# Substitutions in a Nanobody Against an Smr Domain

The starting design is a nanobody directed at a bacterial Smr domain-containing protein.

Target: MKLKKLDLHGIKHQEVDRMVENFIFLNQADVPLEIVCGNSQRMIDLVIEVLIRVECQDYEQIRFGTVIIRKL

Starting nanobody: QVQLQESGGGLVQAGGSLRLSCAASGSLSSNDIVGWYRQAPGKQREFVAISLTERTLYAGSVKGRFTISRDNAKNTVYLQMNSLEPEDTAVYYCNVNNPYGNYWGQGTQVTVSA

Predicted starting complex, target first:
Amino acid sequence: MKLKKLDLHGIKHQEVDRMVENFIFLNQADVPLEIVCGNSQRMIDLVIEVLIRVECQDYEQIRFGTVIIRKL
Amino acid sequence: QVQLQESGGGLVQAGGSLRLSCAASGSLSSNDIVGWYRQAPGKQREFVAISLTERTLYAGSVKGRFTISRDNAKNTVYLQMNSLEPEDTAVYYCNVNNPYGNYWGQGTQVTVSA
Repeated sequence: MKLKKLDLHGIKHQEVDRMVENFIFLNQADVPLEIVCGNSQRMIDLVIEVLIRVECQDYEQIRFGTVIIRKL
Repeated sequence: QVQLQESGGGLVQAGGSLRLSCAASGSLSSNDIVGWYRQAPGKQREFVAISLTERTLYAGSVKGRFTISRDNAKNTVYLQMNSLEPEDTAVYYCNVNNPYGNYWGQGTQVTVSA
């Protein structure tokens, strides 16, 4: 089954906060959700910071640059 | 698989301090995201502190009182807890997040008496 995905490749860091929050808000009933951060530890950090702020209960990286949200 | 072991919990009076330790079974990379969470009875596990690559975040309720730190030589993560209050009572969990997964320790009980 293919997960709903937000792909952040090429997205400016200043937009990440808004885009990730909107993606979660719109899709929270459809966990697990996938966020592709690309080859950037900085982007991974920004995504995790959003997950902390929205009180995500269960997330994990499944490979470098890919975060799965399992429970909100 | 990374195994995590917390220690340093216990009973302390309000206003007191504790230092929690989390020993990891393998080498922690600078890209490993380490943190502390806590869970009080009947509540969901909540964020306490997390060390991202370039910055550290704290829950608003602990900011200024708690400090996360890391000793690379000992492969250990710490949580210094000052000015403890009864509402800090919980089981505290160490967490490591890296490209291989999201790992949790078994937890250590912290109890703050009035």

Every structure and binding effect described here is a computational prediction rather than a measurement. Numbering runs sequentially along each chain, not by an antibody convention.

The binder's CDR1, CDR2 and neighbouring framework lie against a target helix presenting Gln41, Asp45, Ile48, Glu49 and Ile52. CDR3 follows the target strand from Tyr59 to Arg63, while framework Arg45 hydrogen-bonds to target Gln57's backbone. Each candidate carries substitutions in the binder and is compared with the incumbent, the best design so far.

## Candidate 1

Tyr100→Phe and Asn102→Leu alter CDR3. Tyr100 grazes target Gln61; Asn102 hydrogen-bonds to target Tyr59's backbone and rests against Glu60.

Predicted binding under this pair is impaired. No reliable pose emerges, possibly because leucine cannot replace the amide's hydrogen bond.

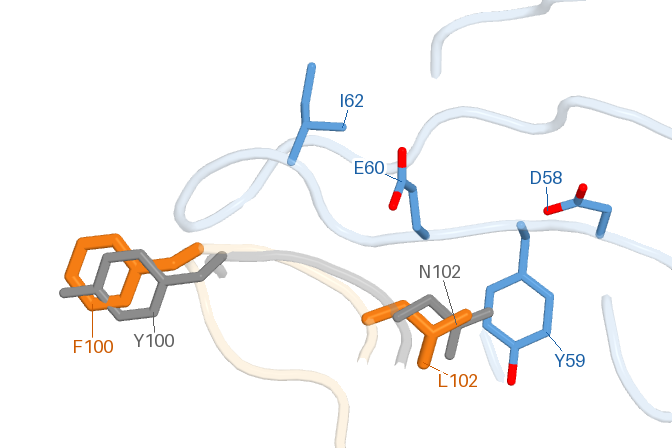
Tyr100→Phe and Asn102→Leu near target Asp58, Tyr59 and Glu60, with old side chains gray, new ones orange and target residues blue. In every panel, a dashed line is a polar contact in that particular model; the text follows the consensus of the predictions, so the two can differ.

## Candidate 2

Asn97→Arg replaces a hydrogen-bond partner of target Gln61, and Asn102→Ser shortens the partner of target Tyr59.

The predicted interaction is severely undermined, and its geometry is uncertain. Arginine may be too long for this strand, or serine too short.

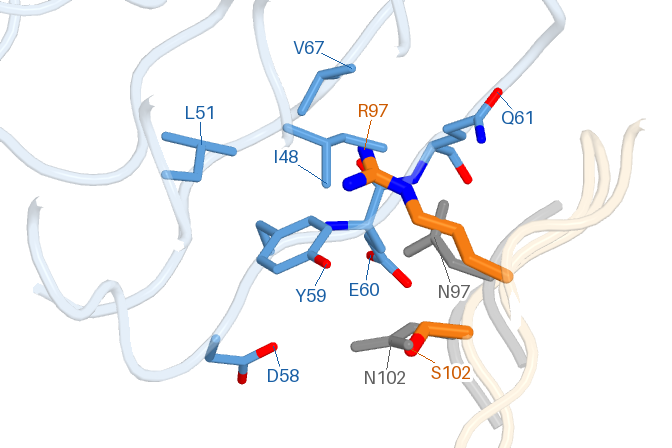
Asn97→Arg and Asn102→Ser, laid onto the earlier pose near target Tyr59, Glu60 and Gln61.

## Candidate 3

CDR1 receives Asn31→Thr and Ile33→Thr, at positions touching target Gln41 and Ile48, respectively.

The predicted outcome is an improvement, and this becomes the incumbent. Thr31 keeps its contact, Thr33 only brushes Ile48, and binder Leu52 gains contact with target Glu49. Compact side chains may let the helix settle closer, though neither substitution is isolated.

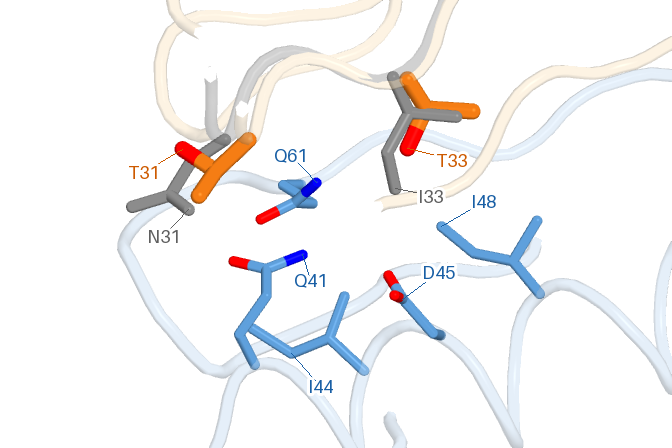
Asn31→Thr and Ile33→Thr beside target Gln41 and Ile48.

## Candidate 4

Leu57→Tyr enlarges a CDR2 residue lying against target Glu49. Asn97→Lys replaces an amide now hydrogen-bonded to target Gln61 and Tyr59's backbone.

Computed binding falls far below the incumbent's, with no dependable pose. Lysine may be unable to reproduce the amide's short-range bonding.

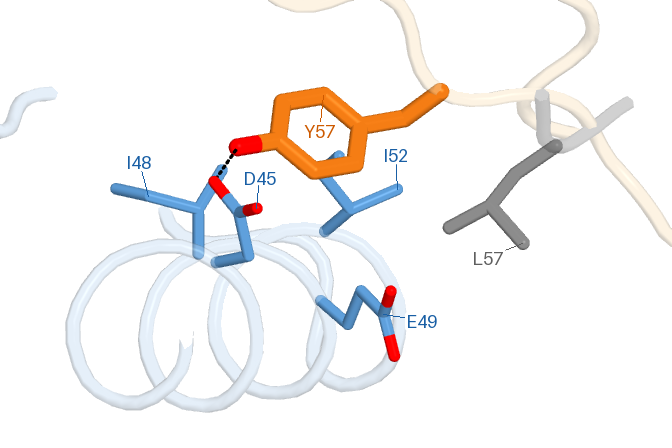
Leu57→Tyr beside target Glu49 and Ile52.

## Candidate 5

Asn98→Lys and Tyr100→Gly change CDR3 residues that scarcely reach target Gln61.

Predicted binding improves, and both are carried forward. Lys98 remains peripheral, but Gly100 and Gly101 form backbone-to-backbone hydrogen bonds with Gln61. Binder Pro99 now touches Gln61 as well, while Asn97 loses its bond there; Thr31's backbone bonds to target Gln41. Glycine's flexibility plausibly lets the loop pair with the strand, although lysine may contribute.

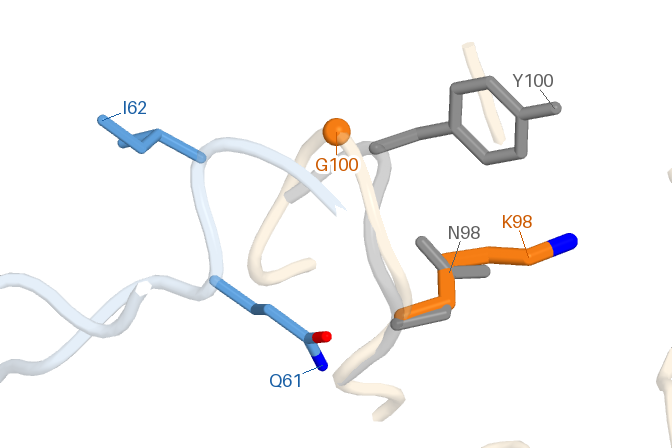
Asn98→Lys and Tyr100→Gly near target Gln61 and Ile62.

## Candidate 6

Leu52→Gly removes a CDR2 side chain nestled against target Asp45, Ile48 and Glu49. Gly101→Arg adds one where the backbone pairs with target Gln61.

Binding is predicted to be greatly impaired, and no pose is convincing. A cavity over the helix or crowding at the strand could be responsible.

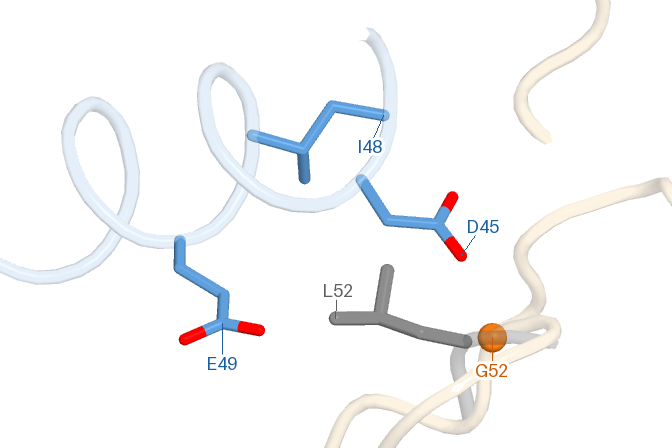
Leu52→Gly, laid onto the earlier pose beside target Asp45, Ile48 and Glu49.

## Candidate 7

Arg55→Lys changes the CDR2 residue that lies against target Glu49 and forms a salt bridge with it.

The modelled interaction is reinforced, so Lys55 is kept. Lysine makes the same contacts, which leaves the gain unexplained locally. Farther away, binder Asn97 gains a hydrogen bond to target Gln61's backbone, and Asn102 to target Asp58.

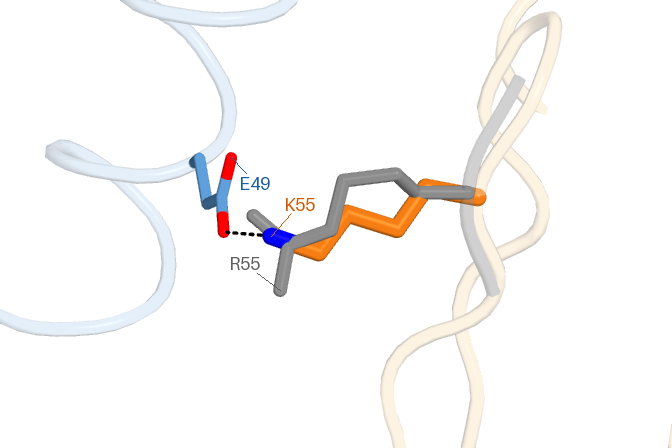
Arg55→Lys opposite target Glu49.

## Candidate 8

The substitutions are Thr31→Gln and Thr53→Leu. Thr31 fits against target Gln41, while CDR2's Thr53 hydrogen-bonds to target Asp45 through backbone and hydroxyl.

The predicted outcome is a steep decline, without a trustworthy pose. Leucine offers the carboxylate no hydroxyl, and glutamine may crowd the helix.

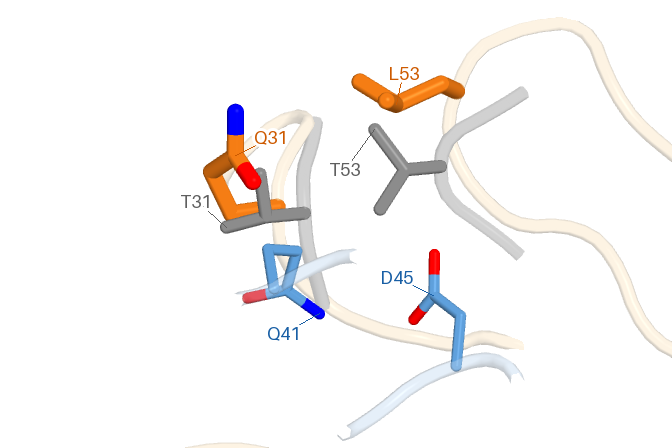
Thr31→Gln and Thr53→Leu, laid onto the earlier pose beside target Gln41 and Asp45.

## Candidate 9

Asn102→Gly removes an amide that hydrogen-bonds to target Asp58 and Tyr59's backbone and lies against Tyr59 and Glu60.

Expected binding is down against the incumbent. Gly102 offers only a backbone hydrogen bond to Glu60, and binder Pro99 slips off target Gln61. The amide probably helps hold CDR3 in register.

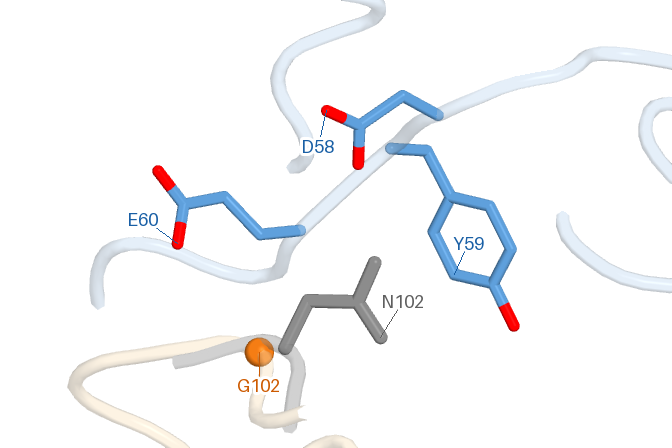
Asn102→Gly beside target Asp58, Tyr59 and Glu60.

## Candidate 10

Gly100→Asp introduces a charged side chain where the binder's backbone pairs with target Gln61.

Predicted binding suffers heavily, and the binder cannot be reliably placed. Aspartate may restrict the backbone shape that glycine allows, and it brings negative charge to an already acidic strand.

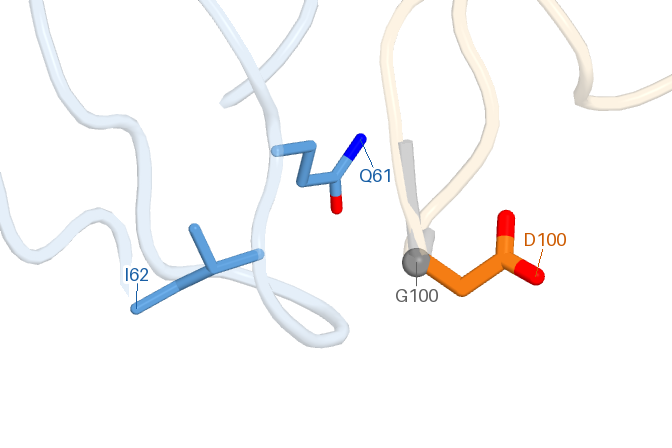
Gly100→Asp, laid onto the earlier pose near target Gln61 and Ile62.

## Candidate 11

Leu57→Tyr and Gly100→Tyr put aromatic rings at positions contacting target Glu49 and Gln61, respectively.

Modelled binding under these substitutions is sharply impaired. Tyr57 hydrogen-bonds to Glu49, while Tyr100 leans on target Arg63 and gives up the Gln61 pairing. Binder Asn97 shifts its bond from Gln61's backbone to the side chain, and Pro99 loses touch with Gln61. Bulk at position 100 seems to displace the loop.

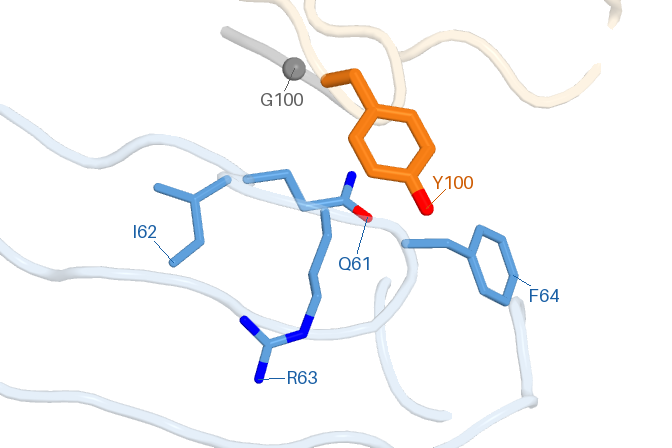
Gly100→Tyr near target Gln61, Arg63 and Phe64.

## Candidate 12

Thr53→Ile keeps the branched shape but removes the hydroxyl bonded to target Asp45.

Due to this substitution, the predicted interaction is badly undermined. Ile53 retains the backbone bond and touches target Gln41, but the side-chain bond disappears. Binder Leu52 leaves target Ile48, and Arg45 and Asn97 each lose a bond to the strand. The hydroxyl appears to help seat the whole nanobody.

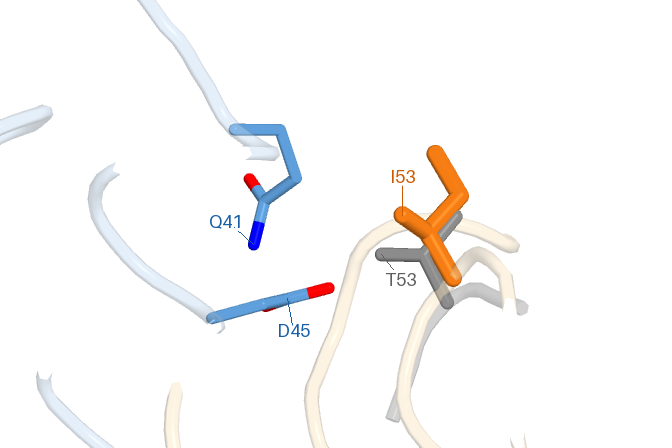
Thr53→Ile beside target Gln41 and Asp45.

## Candidate 13

Thr31→Glu changes the contact with target Gln41, and Pro99→Leu replaces a ring resting on target Gln61 and Phe64.

The computed outcome is a large decline, with the pose unresolved. Losing proline may loosen CDR3, or glutamate may fit poorly beside the acidic helix.

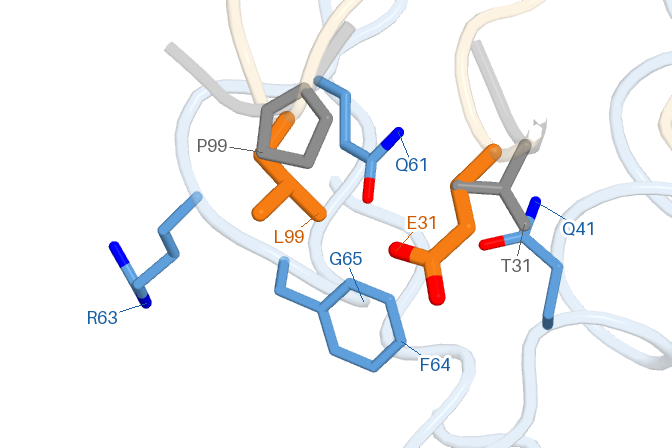
Thr31→Glu and Pro99→Leu, laid onto the earlier pose near target Gln41, Gln61 and Phe64.

## Candidate 14

Lys55→Arg restores the original salt-bridge partner of target Glu49, while Lys98→Gln neutralizes a residue skimming target Gln61.

Predicted binding is down against the incumbent. Both positions keep their contacts, yet binder Asn97 and Gly101 lose hydrogen bonds to the strand's backbone. This agrees with the earlier preference for Lys55, though the mechanism is unclear.

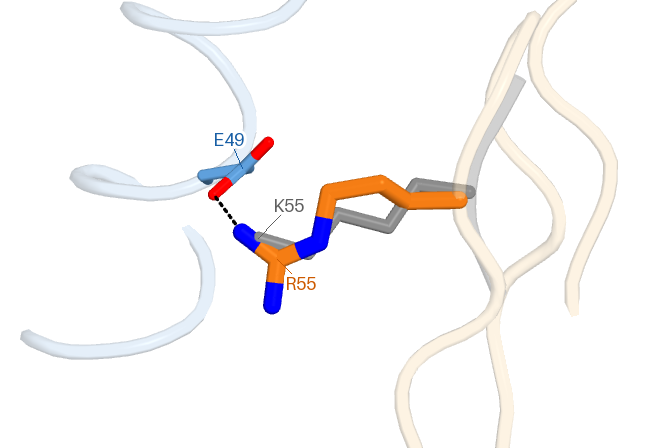
Lys55→Arg opposite target Glu49.

## Candidate 15

Thr31→Asn and Lys98→Asn restore starting residues at positions meeting target Gln41 and, faintly, Gln61.

Expected binding suffers greatly, and no credible pose is found. The starting design accommodated both asparagines, so their effect apparently depends on the other substitutions.

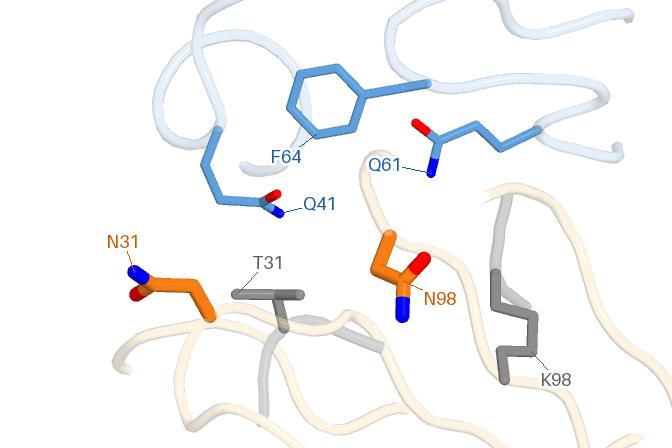
Thr31→Asn and Lys98→Asn near target Gln41, Gln61 and Phe64.

## Candidate 16

Thr33→Ser trims a contact with target Ile48, and Leu57→Tyr enlarges one with target Glu49.

Predicted binding is roughly preserved, and the incumbent stays. Ser33 lightly touches target Ile48 and Tyr59. Tyr57 hydrogen-bonds to Glu49, but binder Lys55 loses its salt bridge, so one polar contact may simply offset another. Tyrosine's tolerance here suggests that its partner substitutions drove the declines in candidates 4 and 11.

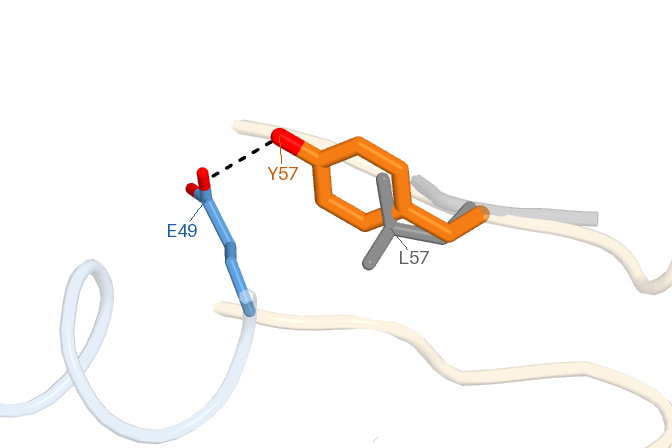
Leu57→Tyr beside target Glu49.

## Candidate 17

Asn97→Thr shortens a residue bonded to the backbone of target Tyr59 and Gln61, while Gly100→Asp alters another backbone partner of Gln61.

The modelled interaction is severely undermined, leaving no secure pose. Asp100 alone had a similar effect, so threonine's role cannot be judged.

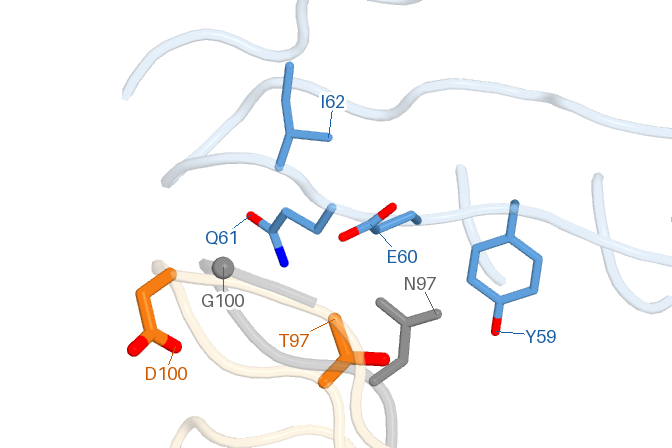
Asn97→Thr and Gly100→Asp near target Tyr59, Glu60 and Gln61.

## Candidate 18

Leu52→Arg puts a charge where leucine covers target Asp45 and Ile48.

The predicted outcome is a steep decline. The nanobody adopts a different pose, with Arg52 hydrogen-bonding to the backbone of target Val54, Glu55 and Leu72. Despite nearby acids, the original site seems to need a compact hydrophobic group.

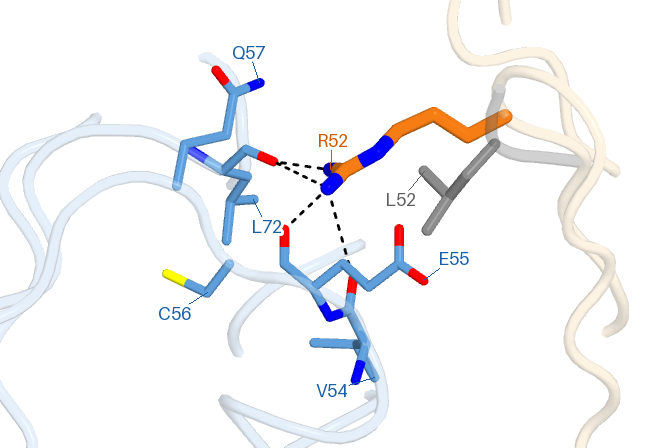
Leu52→Arg near target Val54, Glu55 and Leu72, with the old binder laid onto the new pose.

## The final design

Candidate 7 is the best overall, carrying Asn31→Thr, Ile33→Thr, Arg55→Lys, Asn98→Lys and Tyr100→Gly. Its interface is confidently modelled, and its predicted binding far exceeds the starting design's.

Final nanobody: QVQLQESGGGLVQAGGSLRLSCAASGSLSSTDTVGWYRQAPGKQREFVAISLTEKTLYAGSVKGRFTISRDNAKNTVYLQMNSLEPEDTAVYYCNVNKPGGNYWGQGTQVTVSA

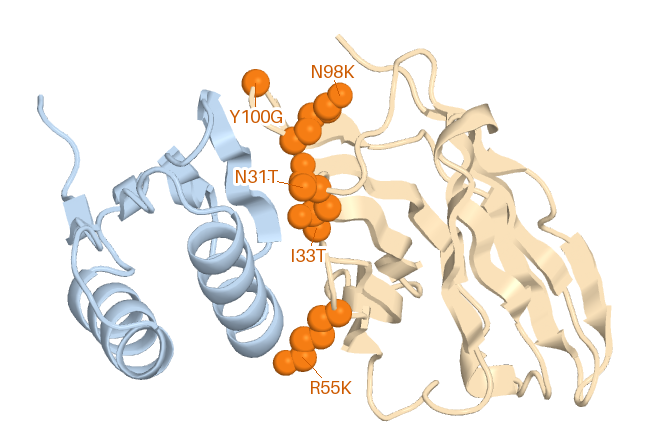
The final complex, with the target pale blue, the binder pale orange and side chains differing from the start as orange spheres.

## What this target asks of a binder

Along the helix, the predictions favor a hydroxyl from binder Thr53 for target Asp45, hydrophobic Leu52 over target Ile48, and Lys55 rather than arginine opposite target Glu49. Compact threonines at binder positions 31 and 33 suit target Gln41 and Ile48, although these were never varied singly. Binder Phe47 and Ile50 cover target Ile52, and Arg45 holds target Gln57; their importance is untested.

Along the strand, the predictions favor hydrogen bonding to the target's backbone. Binder Asn97 and Asn102 supply short amides for target Asp58, Tyr59 and Gln61, while Gly100 and Gly101 pair directly with Gln61 and Pro99 rests on target Phe64.

The clearest things to avoid are a nonpolar residue at binder position 53, arginine or probably glycine at 52, bulk or negative charge at 100, and loss of the amide at 102.